Student: What is the target, and what are we starting from?

Tutor: It is an MxaD family protein from Gammaproteobacteria, possibly a single domain of it, paired with an 88-residue minibinder. Every structure and outcome here is a computed prediction, and none comes from an experiment.

Student: Here is the target: MKKIRIEKQIKCSADSLWELFADVTRSDWVPFANEIVLENNVRTFKMDGVGEIKEKIIEKDQANKSLTYSVIKSPAPLNHHLAKVTVLEDNNFSKLVWTSEVEPDEFEKLISDGMKSSIEMIKKILE

And the starting binder: QKLKFSKKQKKKLLRAAIKLALEALGEDDEELLEEFEEEDEDDEEELDEFLKYVGGFRAKMIAVTLYYAFKKSKEEALEAFEKFLAKQ

This is the structural model for those sequences.
């Protein structure tokens, strides 16, 4: 099992950054994803050339501005995935703390690159 | 935008995609790459056009998907890739 942690300042209010994550079907910041549909705490979307991805929303904590979720279906053979975003106040801006656990270990780099790509899109939208 | 590729170009693009997937996963599988008939050094040109068309991280995701499809069945991977290209 590999663990990923990314901490990044986002130059927007913590409320704005949290609203982006708290709306679990919002797809403008998810690179090349189609419309996201939520059913029974599972969000489903497709990425052309990749296929269908399903993510279970395990916990959404409005008070602490954290979201815990897991990829439960993907074209890549993931055995385990667990992710958490936490939004913290950073003076007038925000700090994103994004963690993931992945198995098998070979997916660490791909998942990390995807998280970084999403962060760049988030910054483009919110900054 | 709609892209059209010859059968030969599709085969070269698939090889380039598998090479990209191995790089994205940090793996090395020269035996798998040798299953494709290598004719010349055009793989880098085909990869550049593929990356330009689909974008960097999207290209990695597509490549990894094709790689795992190919490990299961070469014919299924080619068919899936051709369907993807037809939609673009």
């Amino acid at each position: 099992m590999k663990k990923i942690r990314i901490e990044k300042q986002i130059k927007c209010s913590a409320d704005s950054l949290w609203e982006l994550f708290a709306d679990v079907t919002r797809s403008d910041w998810v690179p090349f994803a189609n419309e996201i549909v939520l059913e029974n705490n599972v969000r489903t979307f497709k990425m052309d050339g990749v296929g269908e991805i399903k993510e279970k929303i395990i916990e959404k904590d409005q008070a602490n501005k954290s979201l815990t979720y897991s990829v439960i279906k993907s074209p890549a053979p993931l055995n385990h995935h667990l992710a958490k975003v936490t939004v913290l106040e950073d003076n007038n801006f925000s700090k994103l703390v994004w963690t993931s656990e992945v198995e098998p270990d070979e997916f660490e780099k791909l998942i990390s690159d995807g998280m970084k790509s999403s962060i760049e899109m988030i910054k483009k939208i919110l900054e | 935008q709609k892209l059209k590729f010859s059968k030969k170009q599709k085969k070269k693009l698939l090889r380039a995609a598998i090479k990209l997937a191995l790089e994205a996963l940090g793996e090395d599988d020269e035996e798998l790459l040798e299953e494709f008939e290598e004719e010349d050094e055009d793989d880098e040109e085909e990869l550049d056009e593929f990356l330009k068309y689909v974008g960097g991280f999207r290209a990695k995701m597509i490549a990894v998907t094709l790689y795992y499809a190919f490990k299961k069945s070469k014919e299924e991977a080619l068919e899936a890739f051709e369907k993807f290209l037809a939609k673009q």

Where do they meet?

Tutor: The target offers a helix running through E106, F107, K109, L110, D113, G114 and S117, strand residues M47, V50 and I53, and loops carrying F32, D48, G49 and P75 to P77. The binder covers this site mainly with helix 4, helped by L25 on helix 1 and F84 on helix 5.

Student: What happens with R58E, M61R and I62D in the binder?

Tutor: That variant ranks far worse, with no reliable placement on the target. In the starting design, helix 4 lays R58 against target F32, M61 against V50 and L110, and I62 against G49. Burying charges on this largely nonpolar surface is probably costly, though the three mutations cannot be judged separately.

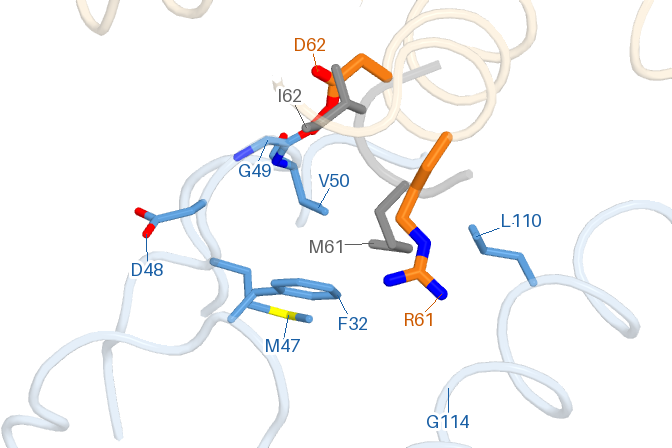
Binder mutations M61R and I62D near target G49, V50 and L110, with old side chains gray, new ones orange and target residues blue. The close-ups each come from a single predicted structure, whose polar contacts are dashed; the text goes by what most predictions agree on, which may be fewer bonds.

Student: And F57W, M61I and Y68L?

Tutor: They are predicted to diminish binding sharply, leaving the docking uncertain. Binder F57 normally lies along target L110, D113, G114 and S117, while Y68 meets P77 and F107 and hydrogen-bonds to E106. The replacements remain hydrophobic, so shape may matter as much as greasiness.

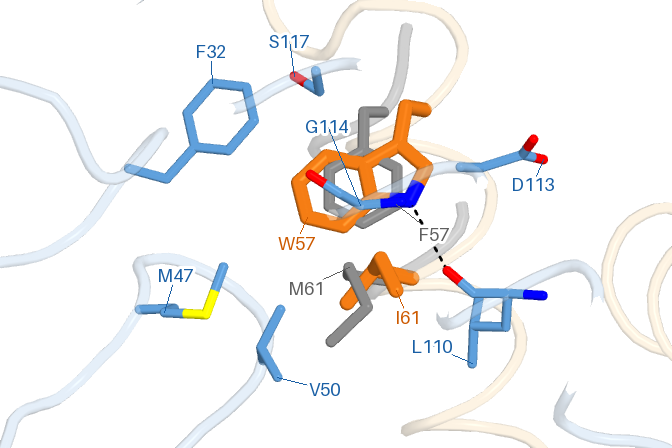
F57W and M61I near target V50, L110 and G114.

Student: What about R58Q alone?

Tutor: The prediction is essentially level. Glutamine keeps the contact with target F32 and adds a hydrogen bond to the D48 backbone, so the positive charge seems dispensable. The starting sequence remains the working design.

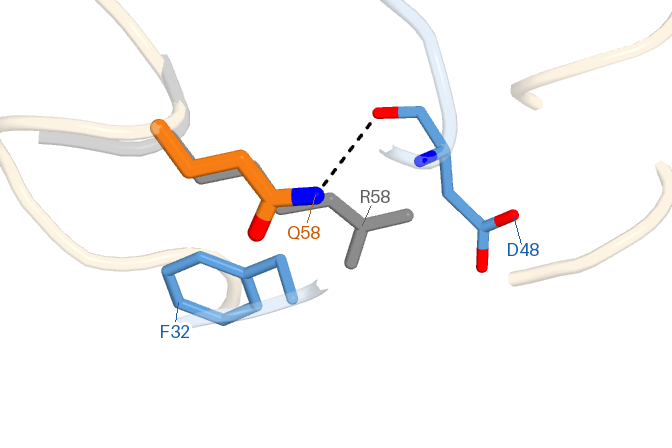
R58Q beside target F32 and D48.

Student: How do A24E and K60E fare?

Tutor: They come out ahead in the prediction and enter the working design. On helix 1, A24 only grazes target K109 and L110, whereas E24 forms a salt bridge with K109. Swapping K60 removes a like charge near K109 but sacrifices a salt bridge with D113, which now has both glutamates nearby. Binder L25 also gains contact with E106, and T65 with P75. Better charge matching around K109 may explain the gain.

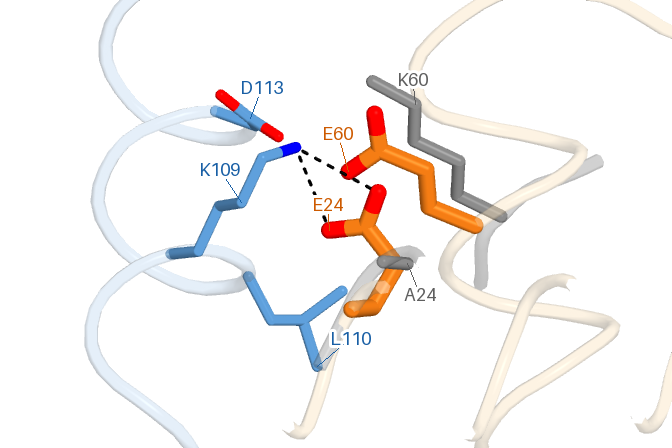
K60E and A24E near target K109, L110 and D113.

Student: Then E24V?

Tutor: It is predicted to boost binding, and is kept. Valine gives up the K109 salt bridge, but rests against target L110 and removes a negative charge near D113. That trade suggests the salt bridge is not essential.

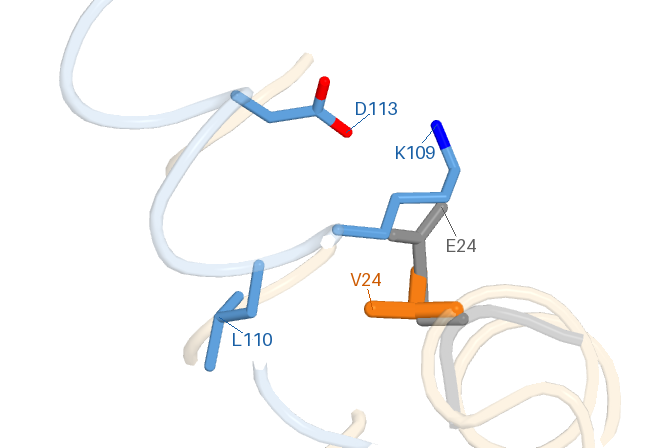
E24V near target K109, L110 and D113.

Student: What do F57P, R58H and M61P do?

Tutor: The variant falls far behind in the prediction, with no dependable binding mode. It replaces the side chains covering the target helix, F32, M47 and V50. Proline also lacks a backbone hydrogen-bond donor, so helix 4 itself may be disrupted.

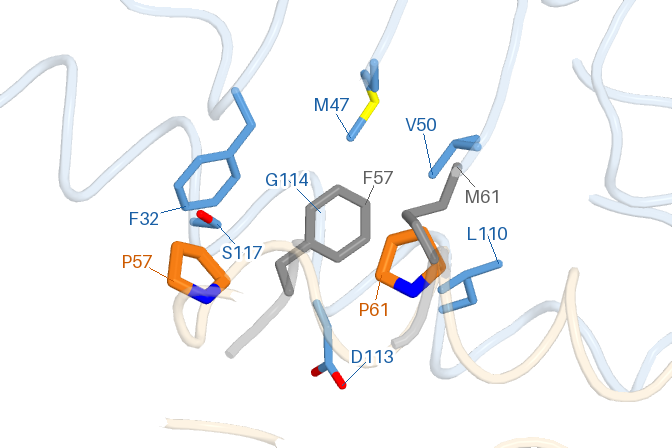
F57P and M61P laid onto the earlier design's pose, near target M47, V50 and L110.

Student: And R58Q on the present working design?

Tutor: Its rank hardly moves, and it is not adopted. Either side chain touches target F32, and this time glutamine adds no hydrogen bond.

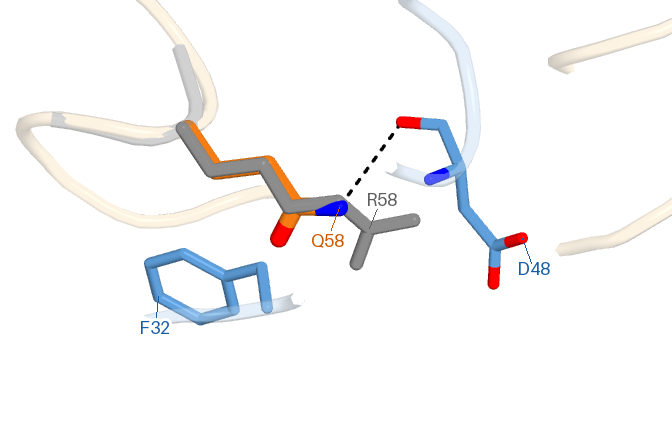
R58Q with target F32 and D48.

Student: How about V24A, I62D and T65K?

Tutor: Predicted binding drops steeply, and the binder's position is unresolved. Before the mutations, V24 touches target L110, I62 covers G49, and T65 meets V50 and P75. Putting charges against those last nonpolar residues is a plausible cause, but it is not isolated.

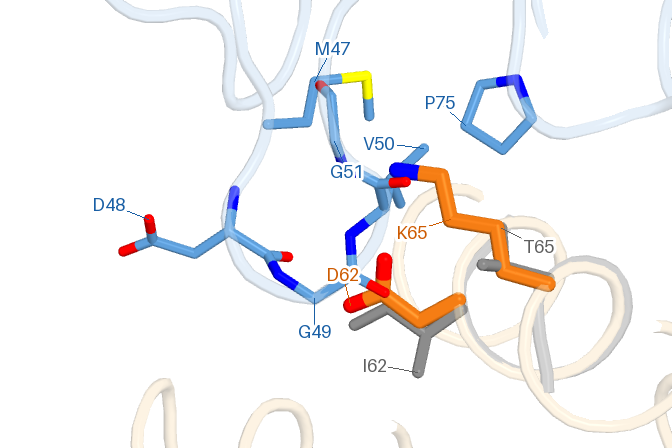
T65K and I62D laid onto the earlier design's pose, near target G49, V50 and P75.

Student: What about L20Y, E27L and S73N?

Tutor: This set ranks better and is carried forward. Binder loop residue E27 sits near target E106, and leucine removes that like charge while just brushing it. Positions 20 and 73 make no lasting target contact before or after. Elsewhere, binder R58 gains a salt bridge and Q88 a hydrogen bond, both with D48. Less repulsion may help, though credit belongs to the set.

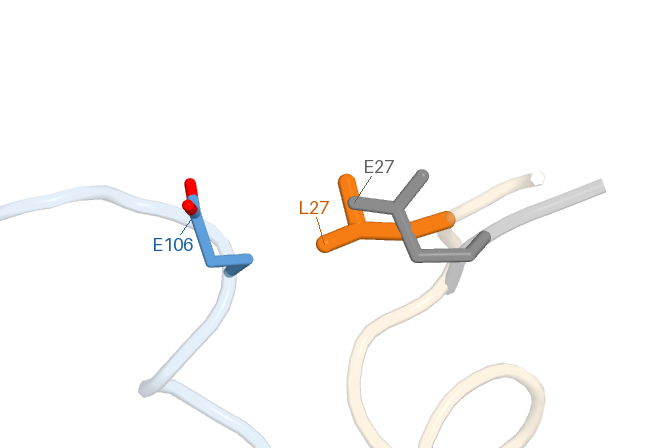
E27L beside target E106.

Student: And L25M, L27R, R58E and E60I?

Tutor: Together they are predicted to diminish binding greatly, with no trustworthy complex. They alter the binder's contacts with target F107, E106, F32 and D113. R58E also replaces the salt bridge to D48 with a like charge, a reasonable suspect among the four.

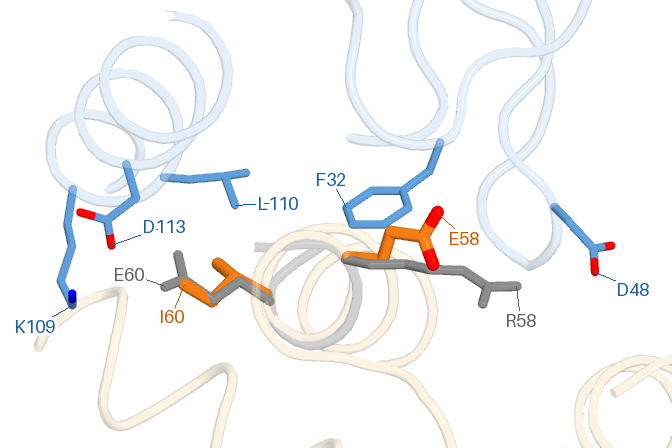
R58E and E60I laid onto the earlier design's pose, near target F32, D48 and D113.

Student: What follows from L25K, F57R and Y68M?

Tutor: A far worse rank, and no settled docking. Binder L25 and Y68 both normally touch target F107, and F57 lies over L110 and G114. Exchanging these for charged or flexible chains probably strips hydrophobic cover from both ends of the site.

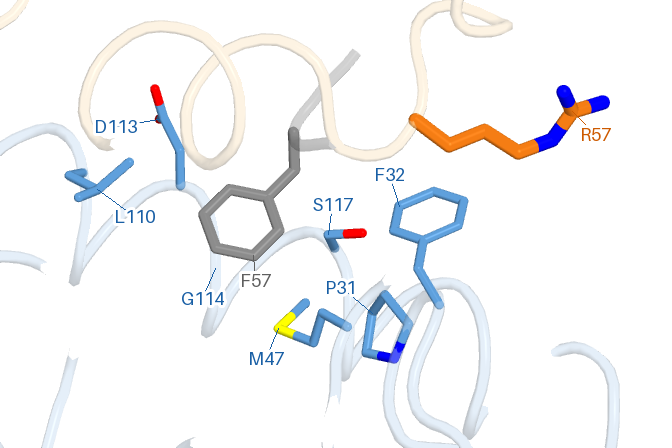
F57R laid onto the earlier design's pose, near target L110, D113, G114 and S117.

Student: And M61A with A80S?

Tutor: The pair comes out far behind in the prediction, without a convincing placement. In the working design, M61 reaches target M47, I53 and L110, a span alanine cannot cover. A80 has no regular target contact, so M61A is the likelier cause, although serine could affect helix 5.

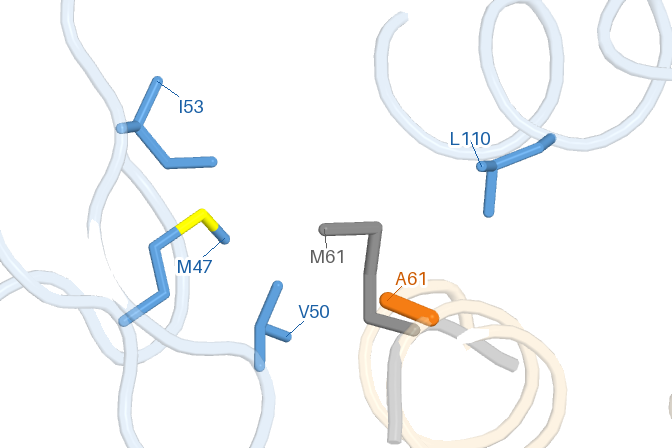
M61A among target M47, V50, I53 and L110.

Student: What about M61W, T65V and Y68W?

Tutor: They rank much worse, although the binder still docks. W61 keeps methionine's partners and adds target P75 and A76, while V65 retains V50 and P75. W68 keeps P77 and gains A76 but loses F107. Binder R58, F84 and Q88 also lose their interactions with D48. The bulky rings may shift the binder, winning local contact at a cost elsewhere.

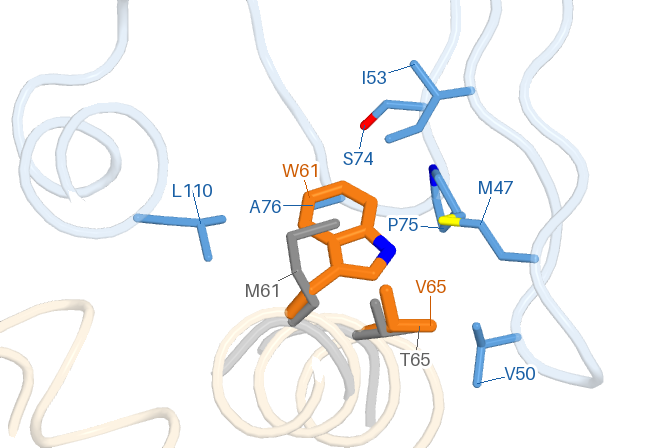
M61W and T65V near target M47, V50, I53 and P75.

Student: How do V24Y, L25A, I62V and Y68F turn out?

Tutor: They are predicted to weaken binding greatly. Y24 hydrogen-bonds to target D113 and the backbone of K109 and L110, and F68 preserves the contacts with P77 and F107. However, A25 loses F107, V62 only skims V50, and E60 no longer rests on D113. The new hydrogen bonds apparently cannot offset the looser packing.

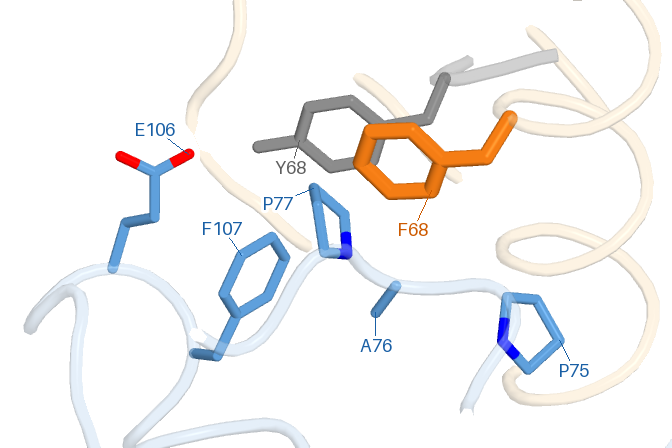
Y68F near target P77, E106 and F107.

Student: And R15K, A21G, R58Q and A63G?

Tutor: This variant comes out ahead in the prediction and becomes the working design. Q58 stays on target F32, trading the D48 salt bridge for a hydrogen bond to its backbone. The other three positions have no persistent target contact, and binder T65 loses P75. These contacts do not explain the gain, particularly as R58Q alone is neutral in earlier designs.

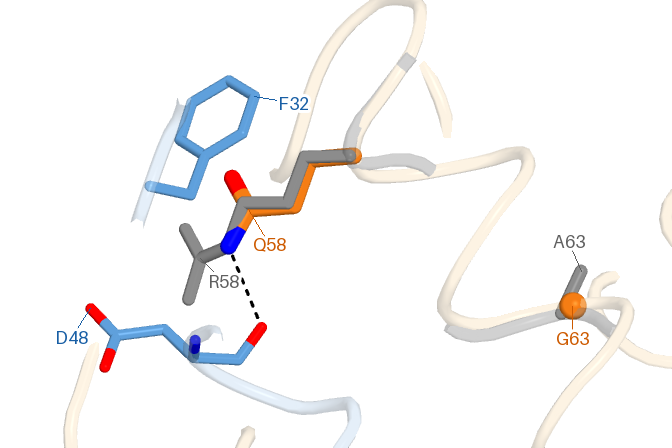
R58Q and A63G, with target F32 and D48.

Student: What does L14F do?

Tutor: It leaves predicted binding about the same and is not kept. Neither side chain engages the target from this spot on helix 1.

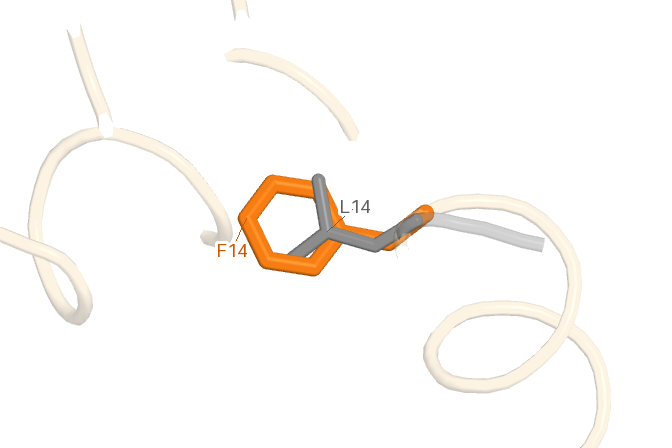
L14F, with no target residue close enough to draw.

Student: Which design is best overall?

Tutor: The one carrying R15K, L20Y, A21G, A24V, E27L, R58Q, K60E, A63G and S73N. It ranks far better than the start, with a confidently predicted interface.

Its sequence is: QKLKFSKKQKKKLLKAAIKYGLEVLGLDDEELLEEFEEEDEDDEEELDEFLKYVGGFQAEMIGVTLYYAFKKNKEEALEAFEKFLAKQ

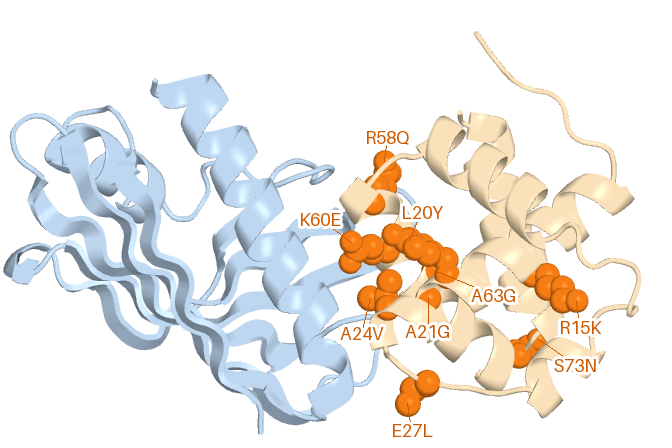
The final complex, with the target pale blue, the binder pale orange and side chains differing from the start as orange spheres.

Student: So what does this target want from a binder?

Tutor: The predictions favor a well-fitted, mostly hydrophobic helix 4. Binder F57 supplies a ring along the target helix, M61 a flexible nonpolar chain between M47, V50 and L110, and Y68 a ring against P77 and F107. I62 and T65 provide uncharged cover for G49 and V50. Around them, V24 and V64 touch L110, L25 meets F107, and F84 covers D48 and G49.

At the rim, position 58 accepts glutamine or arginine. The favored designs have no acid at 27, near target E106, and no lysine at 60, near K109. The predictions argue against charges or prolines in the hydrophobic face, shrinking L25 or M61, and crowding in tryptophans, although that evidence comes from combined mutations.